Target, a putative DNA binding protein from Enterobacterales: MNPERLKSARKTAKLSQEKLGVMAGIDEATARSRVSQYEKGFHTPSFELVKKFAMILNVPECYFYIVDDVFAAAVLQMYYTHQVPFLQHPDYEKLKQAEKLVDQLQKLIVELTNNSLR

Starting binder, a nanobody (VHH): QVQLQESGGGLVQAGGSLRLSCAASGSTDFILLLGWYRQAPGKEREQVAGITSNDLPWYADSVKGRFTISRDNDTVYLQMNSLKPEDTAVYYCAAIKSRGPGNRRLDEYWGQGTQVTVSS

A model of the two together, with the target as the first chain:
């Protein structure tokens, strides 16, 4: 695993080493030091832990294993832009309106679900 | 919510230079991509340059070698050199942001756009 990829993805998320480690299921007492060691390359995280880091930090797992910086940048650029195809959509205004409505519905569902379960 | 504030557009002669800036404010955690798009009249909007989590830039082929993107925290800059009349467009700052840890929903945010006009 490339330690610089982990560090840069964490900083983009604006997460502390401790918070990232706890979210990934590392014991709170050792979370900061273990993430620090992974970012310095002193230890290699298991692939199961890498999958959790990728999910939390919104990067593809492969990003952590790309040696070439130019290719890593191209992979991230492709990964994010393919998930947001609105830039080339002929009905951009309608698409933005539909997204707004979806967001409002998702918030309502969360509110109703939380009230129903509690 | 993220707000994007652009500045630096204007009128310039061919061969000239301009520097665009875009400041992101609000909830700036998980800004996964921050960059520039442009749209000329009657054309589709196209990506010009972008920067992701490792501060490595990506450029469209049409601007490679002439434009330079850089970032300082949540502000992105586009240095445009050797400008050509075909670079005339409205330039938009754009961000792709996650809603938080483990959230697969990505949102896009756009600035208002800044006109760049390159006269021959």

The site was mostly helical. In the starting complex, CDR1 lay along target T12, A13 and K14, CDR2 covered the target's D69 to Y80 stretch, and CDR3 reached target I56, N58 and V84. Numbering is sequential along each chain, not an antibody scheme. All structures and effects on binding here came from a prediction model, not from experiments. Each variant added a binder mutation to the parent sequence, the best design up to that point.

N103Y changed a CDR3 residue whose backbone hydrogen-bonded to target N58. Relative to the parent sequence, predicted binding was about the same, and N103 stayed. Tyrosine made the same backbone bond, so the side chain probably mattered little.

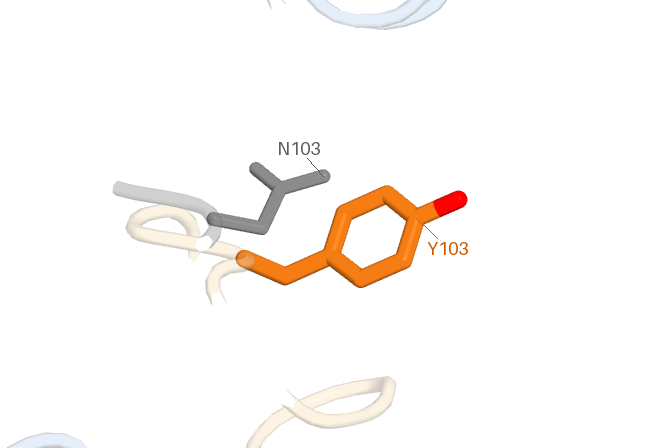
N103Y, with no target residue near enough to draw; close-ups show the old side chain in gray, the new in orange and target residues in blue. The close-ups each come from a single predicted structure, whose polar contacts are dashed; some don't hold up in repeat predictions, and the text doesn't count them.

L32H replaced a CDR1 leucine resting against target N58 and Y80. The mutation boosted predicted binding and joined the parent sequence. Histidine kept those contacts and added a hydrogen bond to Y80. Its polar ring probably suited these polar neighbors better than a purely hydrocarbon side chain.

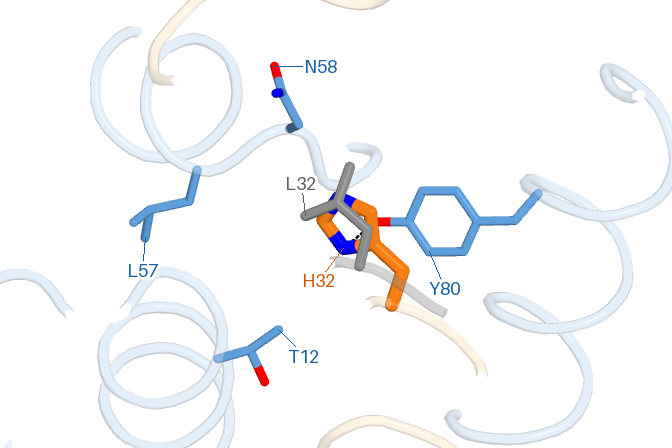
L32H with target T12, L57, N58 and Y80.

F30Y added a hydroxyl to a CDR1 ring that lay against target A13 and L57, its backbone bonded to target T12. For this variant, the computed strength of binding held about level, and F30 stayed. Tyrosine reached target N58 and hydrogen-bonded to the target I56 backbone, but binder G102 lost its own bond to I56. The gain and loss may have canceled.

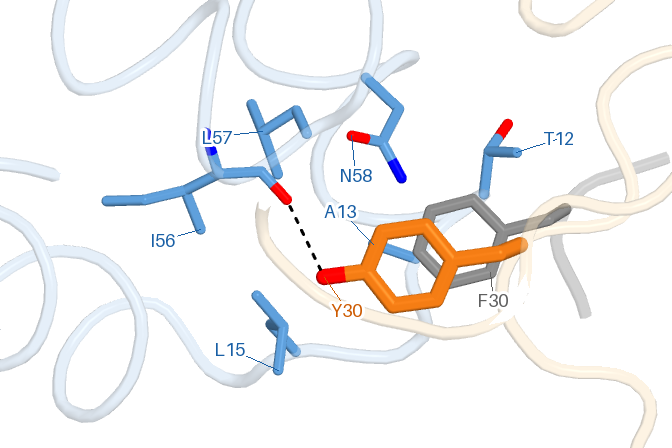
F30Y with target T12, A13, I56, L57 and N58.

G100L put a side chain on a CDR3 glycine whose backbone hydrogen-bonded to target N58. Our calculations indicated that it disfavored complex formation, and it was dropped. Leucine found no lasting target contact, and binder S98 also lost touch with N58. The loop may have needed a backbone shape that glycine adopts more easily.

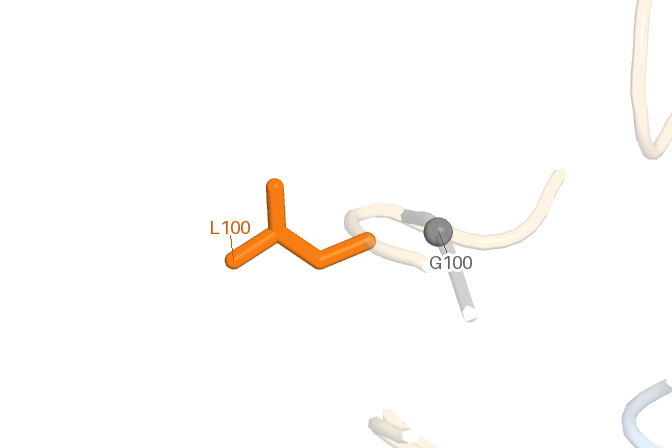
G100L, with no target residue near enough to draw.

L33S shortened a CDR1 residue in contact with target Q77 and Y80. Predicted binding deteriorated, so leucine was retained. Serine only grazed target Q77 and T81, and was probably too small and polar to cover the Y80 ring.

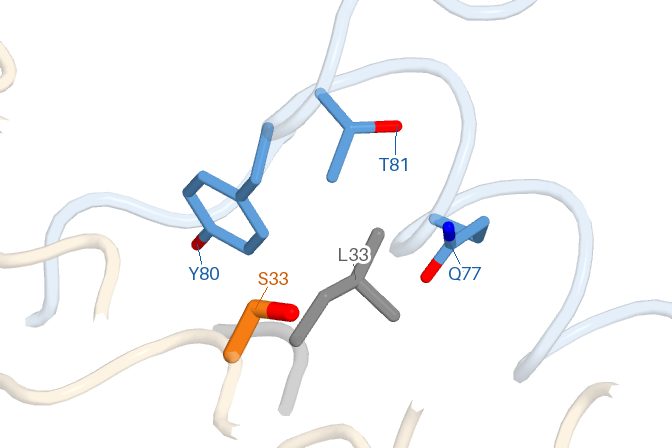
L33S with target Q77, Y80 and T81.

S53L enlarged a CDR2 serine that touched target T12. This raised predicted binding, and the variant became the parent sequence. Leucine extended to target V59, Y63, L76 and Y80, while binder N54 gained a backbone hydrogen bond to T12. The likely benefit was burial of a largely hydrophobic patch beyond serine's reach.

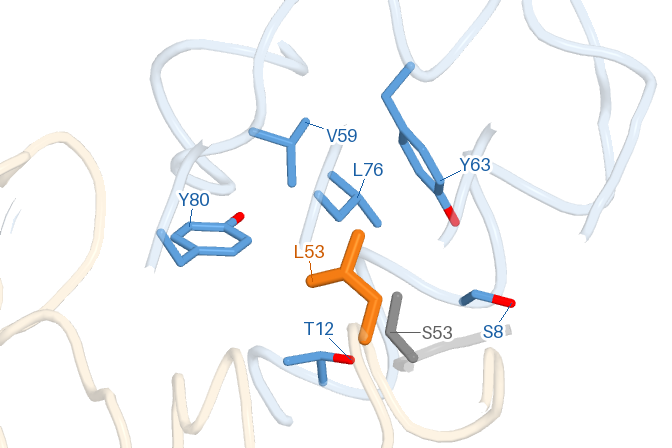
S53L with target T12, V59, Y63, L76 and Y80.

T52I altered the neighboring CDR2 residue, which sat against target L76 and Q77. The modelled strength of binding stayed roughly where it was, and T52 remained. Isoleucine added contacts with target A73 and Y80, but the bond from binder N54 to target T12 disappeared. Touching more of the target brought no evident benefit here.

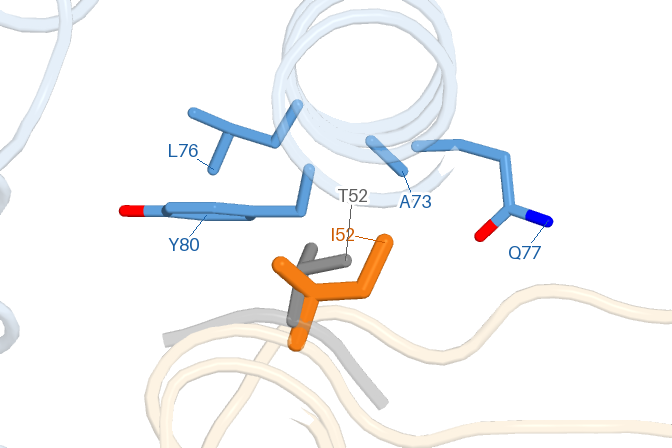
T52I with target A73, L76, Q77 and Y80.

F30L removed the aromatic ring beside target A13 and L57. Calculations indicated a less favorable complex, and the mutation was set aside. Leucine kept the same partners, including the backbone bond to target T12, although CDR2 lost some contacts. A smaller, branched side chain may have filled the space less well than a flat ring.

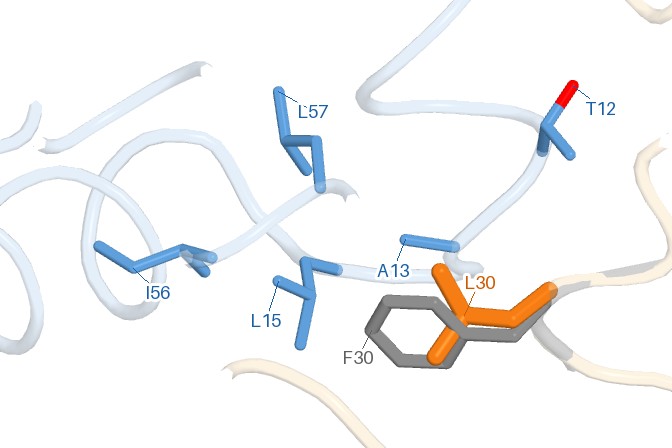
F30L with target T12, A13, L15, I56 and L57.

F30W placed a larger ring against the same target residues, A13 and L57. Predicted binding fell far below that of the parent sequence, which kept F30. Tryptophan also touched target L15 and I56 and hydrogen-bonded to the A13 backbone, while CDR2 lost contacts with target V59 and A72. With tyrosine tolerated and leucine disfavored, the position seemed to suit a single aromatic ring.

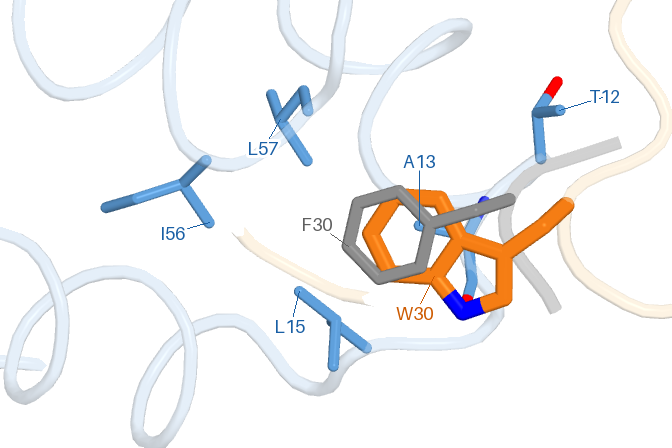
F30W with target A13, L15, I56 and L57.

H32K exchanged the CDR1 histidine that touched target N58 and hydrogen-bonded to target Y80. It reduced predicted binding and was not kept. Lysine still touched both, but bonded to the target L57 backbone instead, and binder T28 and F30 lost their hydrogen bonds to target K14 and T12. Since histidine also outperformed leucine, a compact ring able to bond to Y80 was probably what counted.

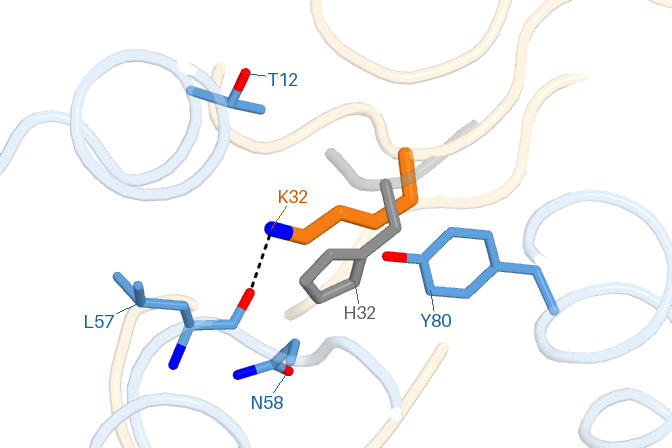
H32K with target T12, L57, N58 and Y80.

P57E changed a CDR2 proline that only brushed target A73. Computed binding strength shrank, and proline stayed. Glutamate made just as little contact, so the contacts offered no clear explanation. Proline may have been holding the loop in shape.

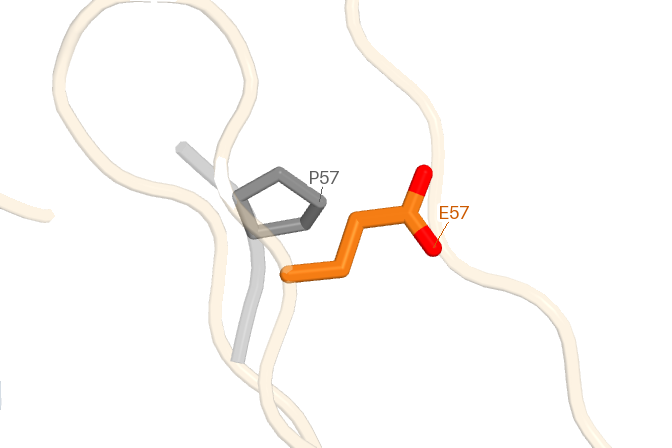
P57E, with no target residue near enough to draw.

T28N replaced a CDR1 threonine hydrogen-bonded to target K14. Our calculations indicated that it strongly disfavored complex formation, and it was discarded. Asparagine hardly met K14, suggesting that its amide could not reproduce the geometry of the threonine hydroxyl.

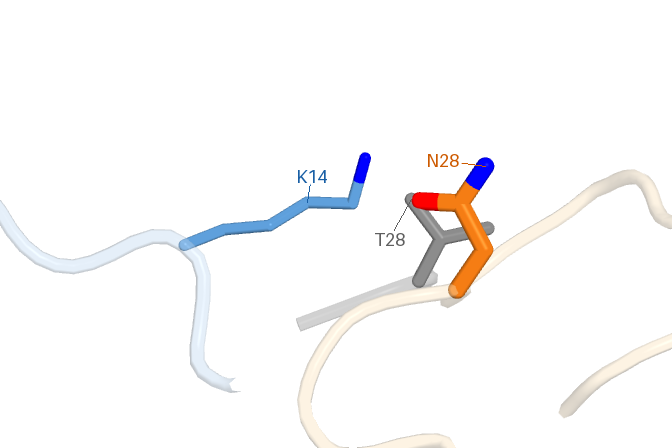
T28N with target K14.

T28D put a negative charge in place of that same hydrogen-bonding partner of target K14. Predicted binding deteriorated sharply, so T28 remained. Aspartate formed a salt bridge with K14, but binder framework residue D74 lost its own, so the acids may have competed for the lysine. Taken with T28N, this suggested a need for threonine's particular shape and hydroxyl.

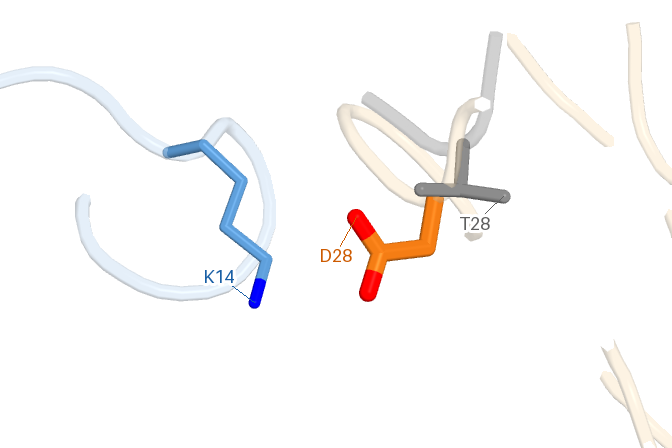
T28D with target K14.

D29Q neutralized and lengthened the next CDR1 residue, which lay against target K14. It lowered predicted binding and was dropped. Glutamine kept the contact, so losing a negative charge near the lysine was a plausible cause. The bond from binder N54 to target T12 also vanished, but it had done so with the neutral T52I too.

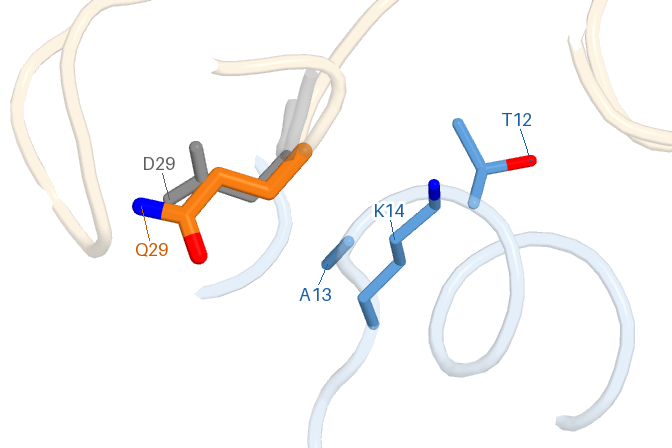
D29Q with target T12, A13 and K14.

I96Q introduced a polar amide where a CDR3 isoleucine nestled against target Y80, T81 and V84. The modelled strength of binding dropped steeply, and I96 was retained. Glutamine only skimmed Y80 and T81, the binding pose shifted, and binder Q47 lost its hydrogen bond to target Q77. The hydrophobic isoleucine had probably anchored the nanobody on this helix.

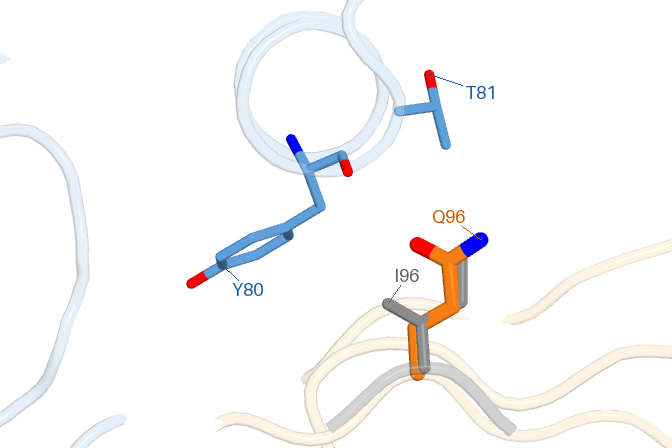
I96Q with target Y80 and T81, the old binder overlaid on the new pose.

R104H replaced a CDR3 arginine hydrogen-bonded to target Y79. Calculations indicated that it was roughly neutral toward complex formation, and R104 stayed. Histidine hydrogen-bonded instead to target N58 and the target M55 backbone, apparently trading one polar arrangement for another of similar worth.

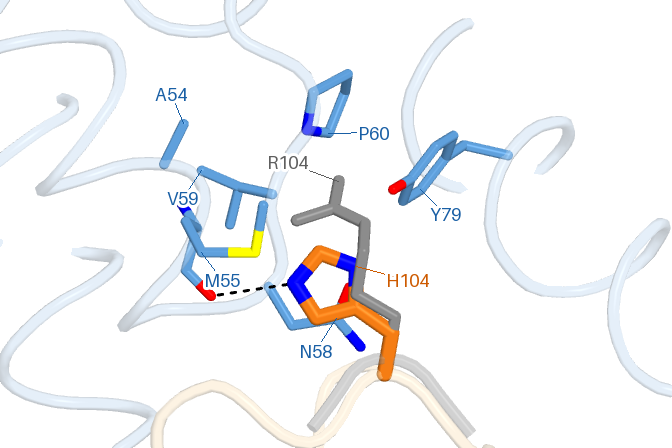
R104H with target M55, N58 and Y79.

L56P changed a CDR2 leucine in contact with target Y63, D69, A72 and A73. Predicted binding improved, and the mutation entered the parent sequence. Proline sat against target D69 and V70, and the loop's contacts rearranged. Binder N54 and D55 gained hydrogen bonds to target S8 and Y63 respectively, while binder L53 left target T12, V59 and Y63 for K11. Proline's restricted backbone may have favored this arrangement.

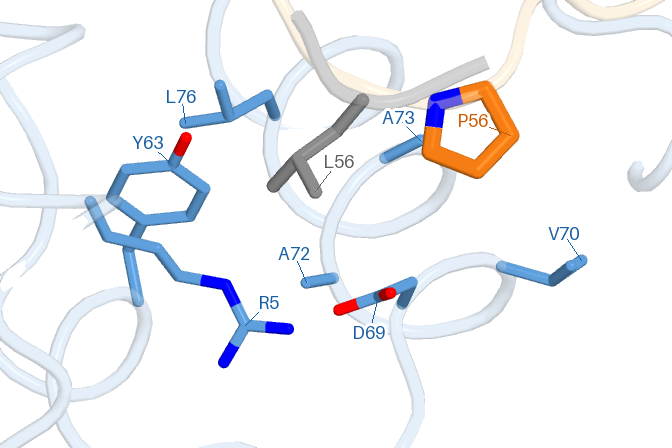
L56P with target Y63, D69, V70, A72 and A73.

The best design carried L32H, S53L and L56P. It was predicted to bind far better than the starting nanobody, with a confidently modelled interface.

Final sequence: QVQLQESGGGLVQAGGSLRLSCAASGSTDFIHLLGWYRQAPGKEREQVAGITLNDPPWYADSVKGRFTISRDNDTVYLQMNSLKPEDTAVYYCAAIKSRGPGNRRLDEYWGQGTQVTVSS

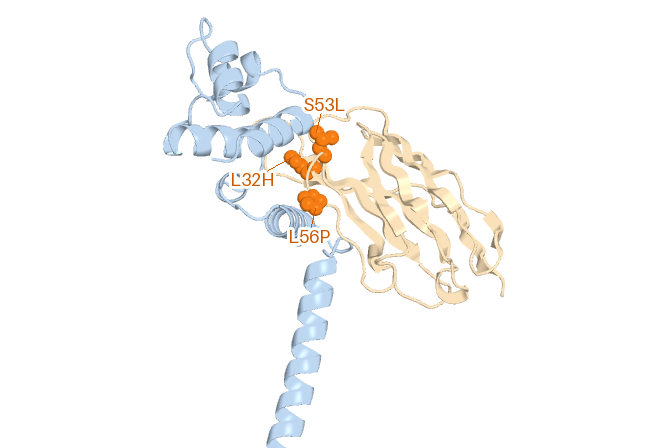
The final complex, with the target pale blue, the binder pale orange and side chains that differ from the start as orange spheres.

Overall, the predictions favored a binder that held both target K14 and the surface around target Y80. At K14, they favored binder T28 and an acidic D29, with the D74 salt bridge intact. Binder position 30 did best with phenylalanine or tyrosine against target A13 and L57. Around Y80, the preference was for a hydrogen-bonding histidine at binder position 32 and hydrophobic side chains at 33 and 96. CDR2 did best with leucine at 53 and prolines at 56 and 57, and CDR3 with glycine at 100. Binder positions 52, 103 and 104 tolerated the alternatives tried.

The predictions argued against polar replacements for binder L33 and I96, asparagine or aspartate at 28, leucine or tryptophan at 30, and lysine at 32. A new hydrogen bond or salt bridge was no guarantee of better predicted binding, particularly when an existing one was lost along the way.